The target is a YtzH-like family protein, with this sequence: MGLNRQHQLQLIKDILTDHQLDCCGTVAEYEQVGRVIQLMLAKEDLDADIRQLLTDIYDYSQKGTSVHSIDAHIEAHQSHLSEWVENIPLS

The starting design is a 78-residue minibinder: SPARIRIMNRLIKLGKLALLGVKEREEAERVLNGQFNTLVTELEQLMKKAGITDASDKEVKEAVRAAIKYVVDFVMNN

Folding the sequences together gives this model.
Amino acid sequence: MGLNRQHQLQLIKDILTDHQLDCCGTVAEYEQVGRVIQLMLAKEDLDADIRQLLTDIYDYSQKGTSVHSIDAHIEAHQSHLSEWVENIPLS
Amino acid sequence: SPARIRIMNRLIKLGKLALLGVKEREEAERVLNGQFNTLVTELEQLMKKAGITDASDKEVKEAVRAAIKYVVDFVMNN
């Protein structure tokens, strides 16, 4: 058995929550979040609002792989992280 | 320690993401064991950020091996 979509979304939500609360992230976390979102977006079974939400998180994550300071990147996105985490559809 | 548990849970989440779409135990083991050095680096970074400085190289590697086993078992049972 592999992970289903609900598990994938929960993991993304949990990692972003970790970034927000700890103000700490790693390039590997950003790379894996970006990879998973890209795979989800390649499937055409997401509605437009969820697709846009994941695209915004993808852009944030890809920048996170190359910024000078990940801590500063997280700080600059605190309000975005709060909104994204709240709107990830798990129920 | 609560801090160590939080760090290990964070490493476990990363490992679970890495196994997306992997359905066979042997492949899951290859994927995560192939990322062993990356996971060691991740654990070291997270421990350093949390101010945890008393873990030896051996203890870090053993913790990563345990995390890999846990993640593979979790994904294969779910």

All structures and outcomes here come from computation, not from experiment.

## Candidate 1: R10→S and T38→V

Predicted binding with R10→S and T38→V worsens sharply. R10, on binder helix 1, forms salt bridges with target D22 and E29, lies against D18 and hydrogen-bonds to the C24 backbone. T38, on binder helix 2, only grazes target A28. The variant has no reliable pose. Losing arginine's charge and reach is the likelier cause, though the substitutions are not separated.

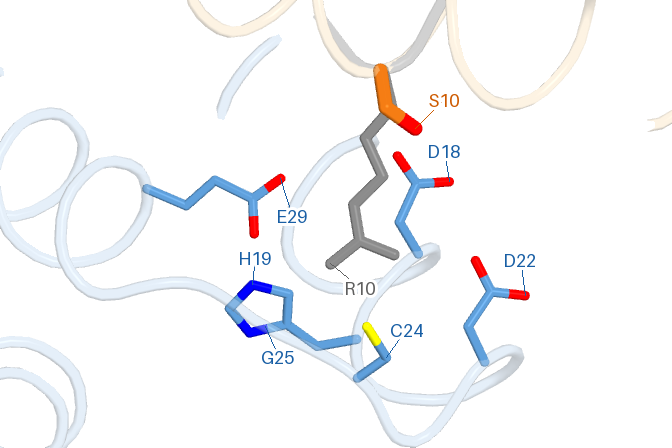
R10→S laid onto the earlier pose, with the old side chain gray, the new one orange, and target residues including D22, C24 and E29 blue. These views use one predicted model apiece and draw its polar contacts as dashes; the text counts only contacts that most of the models share.

## Candidate 2: R10→H

The R10→H variant's predicted affinity sinks far below the baseline. No convincing complex emerges, and here position 10 alone is responsible. Histidine is shorter than arginine and mostly neutral, so it probably cannot bridge target D22 and E29.

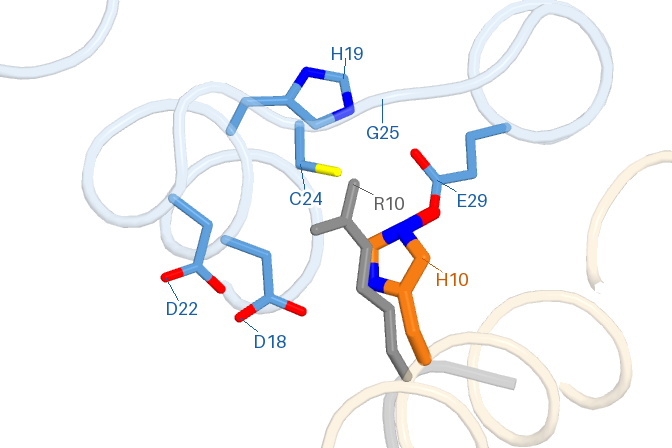
R10→H beside target D18, D22, C24 and E29.

## Candidate 3: K13→E and L19→E

The computed outcome for K13→E with L19→E is a large loss against the baseline. On binder helix 1, K13 pairs with target D18 and rests against L11, D14 and I15, while binder L19 just brushes target R35. The variant's pose is uncertain, but a glutamate near target D14 and D18 would plausibly turn attraction into repulsion.

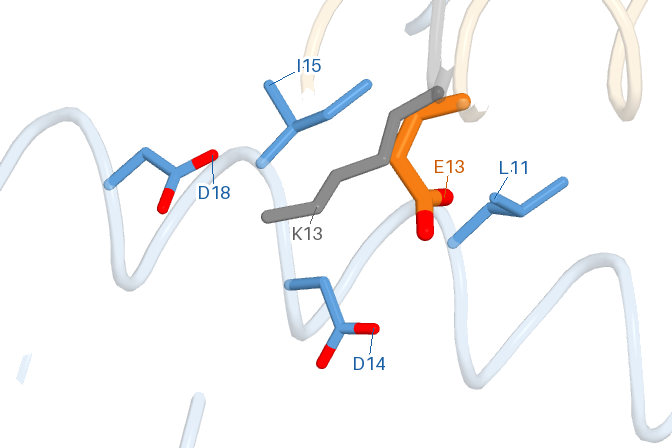
K13→E laid onto the earlier pose, with target L11, D14, I15 and D18.

## Candidate 4: L17→G

With L17→G in place, modelled binding is about the same as for the baseline, which keeps its leucine. That helix 1 residue contacts target L11, Q32 and V36, and its backbone hydrogen-bonds to target R35. Glycine retains only faint contact with target L11 and Q32, and some neighbouring contacts go too. Gains elsewhere may compensate: binder L14 and K49 hydrogen-bond to target Q32 and G25 respectively, and binder L46 meets target T26.

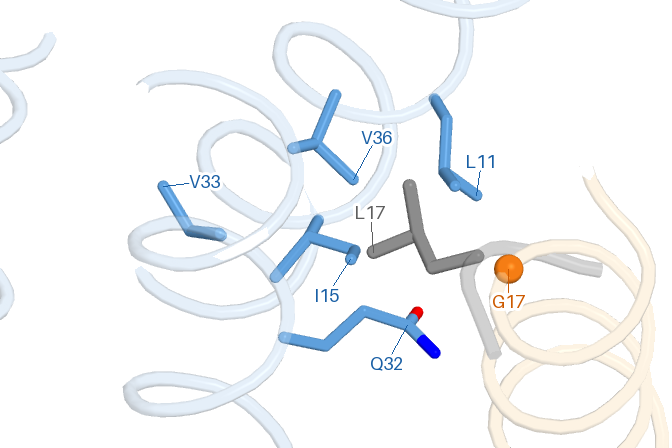
L17→G with target L11, Q32 and V36.

## Candidate 5: R10→M

The R10→M variant is predicted to be a far worse binder than the baseline. It cannot be placed reliably on the target. Methionine is long and flexible but has no charge or side-chain hydrogen-bond donor, which suggests that length alone does not satisfy this acidic patch.

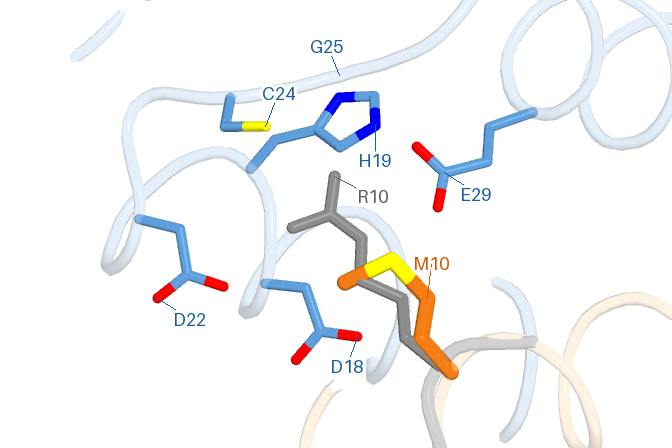
R10→M laid onto the earlier pose, near target D18, D22 and E29.

## Candidate 6: R10→K and K13→Y

Upon R10→K and K13→Y, the complex is expected to form much less readily. There is no dependable pose to inspect. Lysine keeps the charge at binder position 10 but lacks arginine's broad, forked tip, and tyrosine cannot replace the salt bridge to target D18. Either change could contribute.

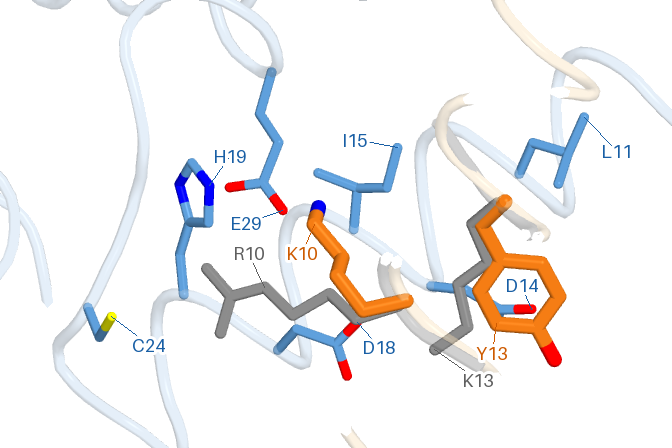
R10→K and K13→Y laid onto the earlier pose, with target D14, D18, C24 and E29.

## Candidate 7: E42→I

Computed binding with E42→I worsens greatly. E42, on binder helix 2, sits against target T26 and hydrogen-bonds to it. Isoleucine contacts target A28 instead. Its hydrocarbon side chain cannot accept a hydrogen bond, and the new packing apparently does not make up for that.

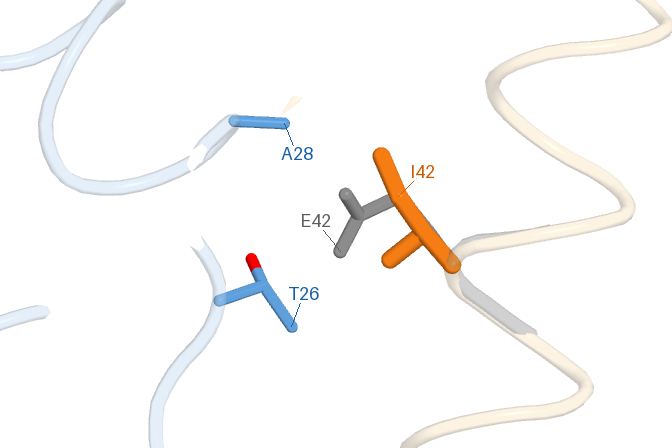
E42→I with target T26 and A28.

## Candidate 8: A18→Q and L20→F

With A18→Q and L20→F, predicted affinity rises above the baseline. Q18, on binder helix 1, keeps the backbone hydrogen bond to target R35 and also reaches Q32. In the following binder loop, F20 retains leucine's contacts with target Q8 and V36 and adds L39. Binder F74 and V75 also pick up target L3 and G2 respectively. Broader packing probably helps, though neither substitution can be credited alone. Both enter the baseline.

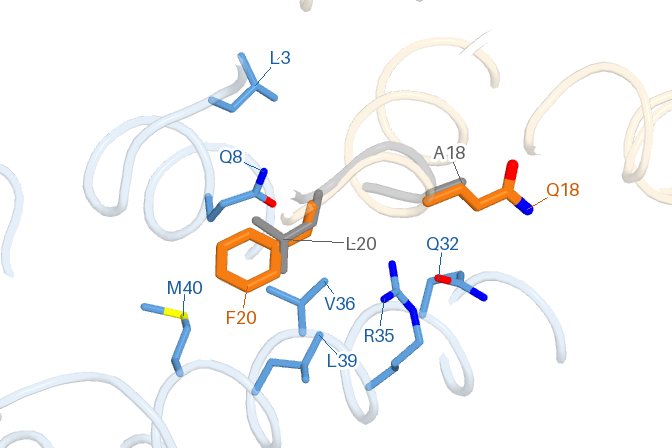
A18→Q and L20→F with target Q8, Q32, R35, V36 and L39.

## Candidate 9: K13→L and L14→M

The predicted outcome for K13→L with L14→M is a loss relative to the baseline. Binder L13 still touches target D14 and I15 but gives up L11 and the D18 salt bridge. Next to it, binder M14 meets target A28, E29 and Q32, just as leucine does. Contacts shift both ways elsewhere, but the missing charge pair seems the likeliest explanation.

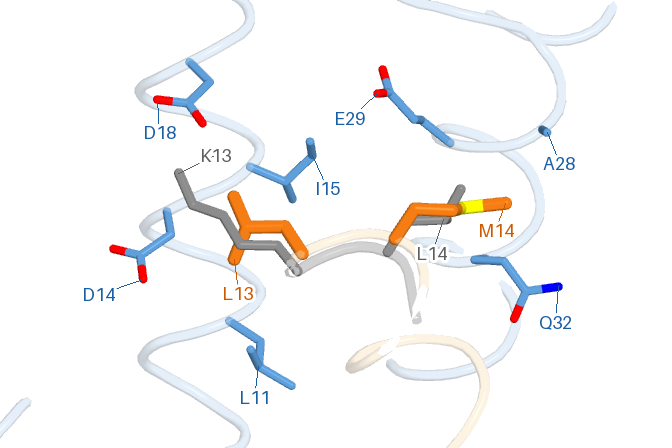
K13→L and L14→M with target D14, I15, D18, E29 and Q32.

## Candidate 10: R10→M and L46→A

With R10→M and L46→A in place, modelled binding is far weaker than for the baseline. No trustworthy pose results. L46, on binder helix 2, only skims target C24 and T26. Since R10→M is so damaging alone in candidate 5, it probably accounts for much of this drop.

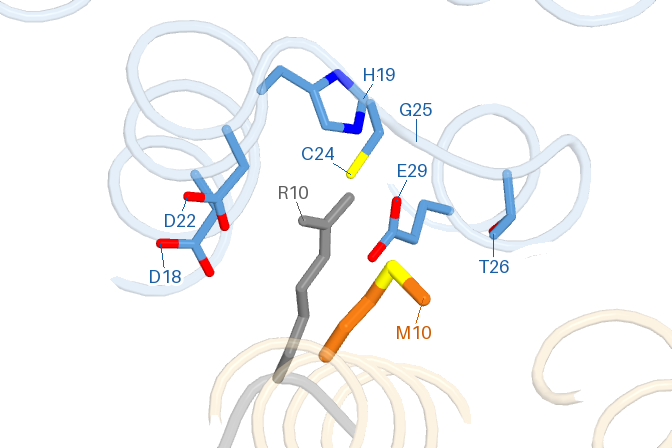
R10→M with target D18, D22, C24 and E29.

## Candidate 11: R10→K and E42→D

The variant carrying R10→K and E42→D is a far worse predicted binder than the baseline. Binder K10 keeps the salt bridge to target E29 but loses D18, D22 and C24. Binder D42 leaves target T26 for A28, and binder R6 loses its pairing with target D22. Both substitutions conserve charge, so the geometry of this polar network appears to matter as well.

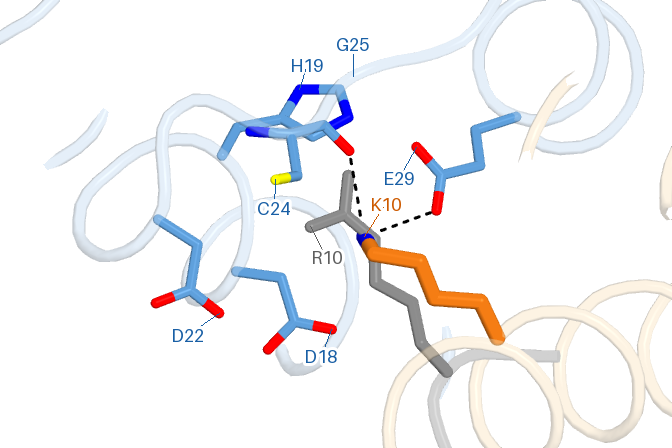
R10→K with target D18, D22, C24 and E29.

## Candidate 12: Q18→M

Upon Q18→M, the complex is predicted to form more readily. Like glutamine, methionine lies against target Q32 and bonds to R35 through its backbone, so the local contacts do not explain the gain. Added packing of binder E42 against target E29 and binder Q45 against target T26 may contribute. M18 is carried forward.

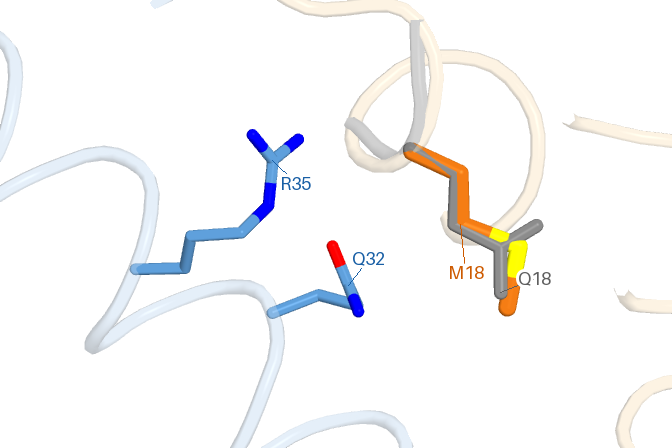
Q18→M with target Q32 and R35.

## Candidate 13: K16→M

Predicted binding with K16→M holds. K16, on binder helix 1, touches target L11 without forming a salt bridge, and methionine keeps that contact while adding target L3. Charge seems dispensable here, but the extra contact brings no clear benefit, and the baseline retains K16.

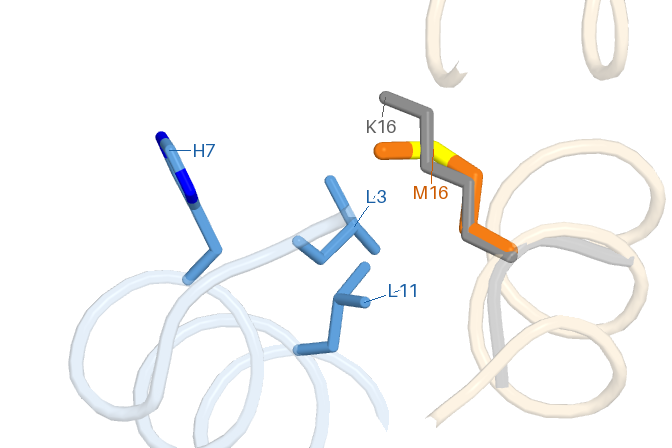
K16→M with target L3, H7 and L11.

## Candidate 14: L19→V

The L19→V variant's computed affinity stays about level with the baseline. Either side chain makes only glancing contact with target R35, so there is probably little to gain or lose by this swap. The binder keeps L19.

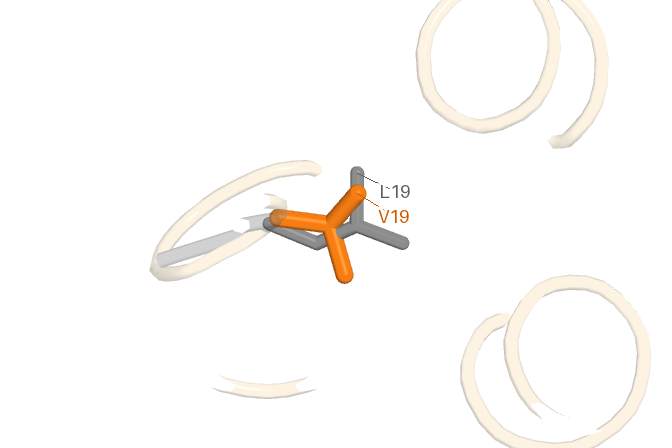
L19→V, with no target residue close enough to be drawn.

## Candidate 15: L46→Y and K49→L

The modelled outcome for L46→Y with K49→L is a heavy loss against the baseline. On binder helix 2, Y46 gains packing with target T26 and E29 and a hydrogen bond to E29. Binder L49 still touches target C24 but loses lysine's salt bridge to D71. The backbone bonds from binder L17 and M18 to target R35 also disappear. The lost charge, a shift caused by the bulky tyrosine, or both could be responsible.

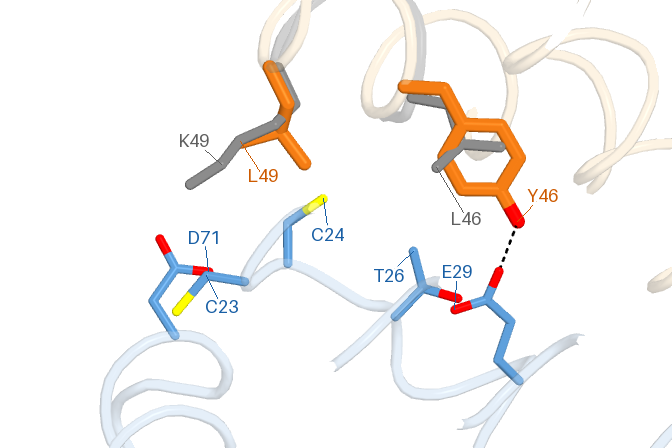
L46→Y and K49→L with target C24, T26, E29 and D71.

## Candidate 16: F20→V and E42→D

With F20→V and E42→D in place, predicted binding is stronger than for the baseline. Binder V20 gives up target L39, keeps Q8 and V36, and gains a backbone hydrogen bond to R35. Binder D42 preserves the hydrogen bond to target T26 and no longer sits close to the like-charged E29, which may ease repulsion. Binder L46 also settles against target T26.

In candidate 11, alongside R10→K, the same aspartate loses its hydrogen bond, so its value may depend on its surroundings. Neither substitution is tested alone, and both enter the baseline.

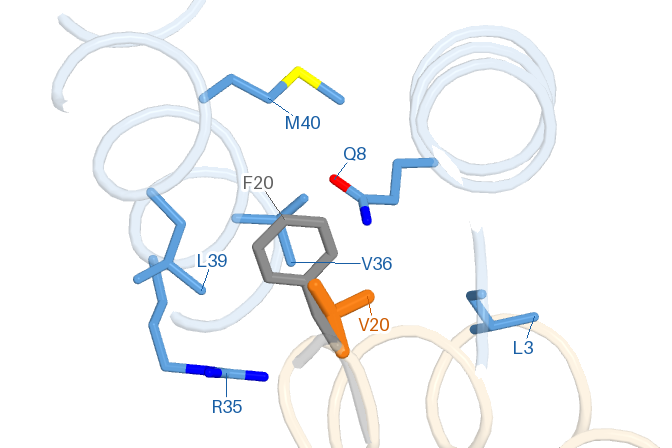
F20→V with target Q8, R35, V36 and L39.

## Candidate 17: R10→K and V75→Y

The variant with R10→K and V75→Y is expected to be a worse binder than the baseline. Binder K10 holds target E29 and the C24 backbone but loses the D22 salt bridge and the packing against D18. On binder helix 3, Y75 keeps target G2 and loses L3. The drop fits the other lysine variants at position 10, though tyrosine may share the blame. Neither substitution is kept.

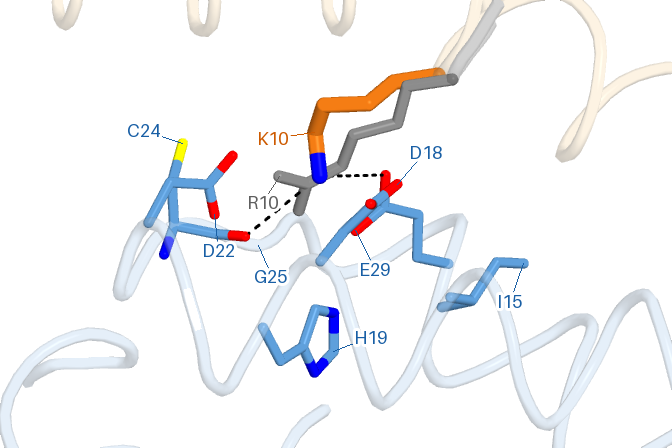
R10→K with target D18, D22, C24 and E29.

## The final design

Candidate 16 is the best overall, with far better predicted binding than the start. It carries A18→M, L20→V and E42→D: SPARIRIMNRLIKLGKLMLVGVKEREEAERVLNGQFNTLVTDLEQLMKKAGITDASDKEVKEAVRAAIKYVVDFVMNN

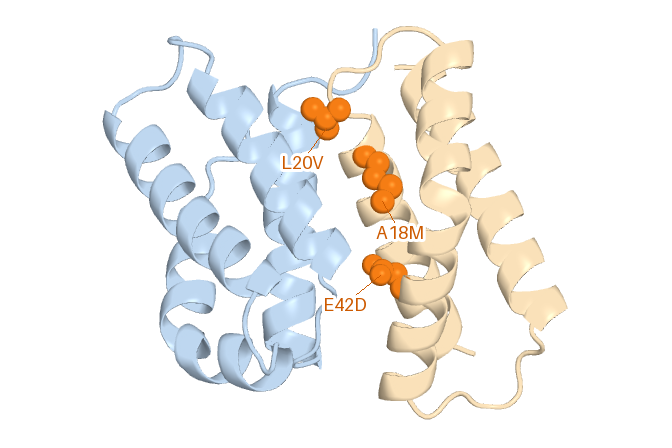
The whole final complex, with the target pale blue, the binder pale orange and the side chains that differ from the start as orange spheres.

## What this target wants

The predictions favor positive side chains facing the target's acidic residues. The clearest case is arginine at binder position 10, spanning target D22, E29 and the C24 backbone: every variant that replaces it fares worse, even with lysine. Binder K13 and K49, paired with target D18 and D71 respectively, also look worth keeping, although that evidence comes from combined substitutions.

Near target Q32, R35 and V36, the predictions favor methionine at binder position 18 and valine at 20, combining packing with backbone hydrogen bonds. That valine is favored together with aspartate at binder position 42, a short acceptor for target T26 that stays clear of E29. Binder positions 16, 17 and 19 tolerate the single substitutions tried.

The changes to avoid, on these predictions, are replacing R10, removing the binder's positive charges at 13 and 49, and trading the hydrogen bond at 42 for hydrophobic contact.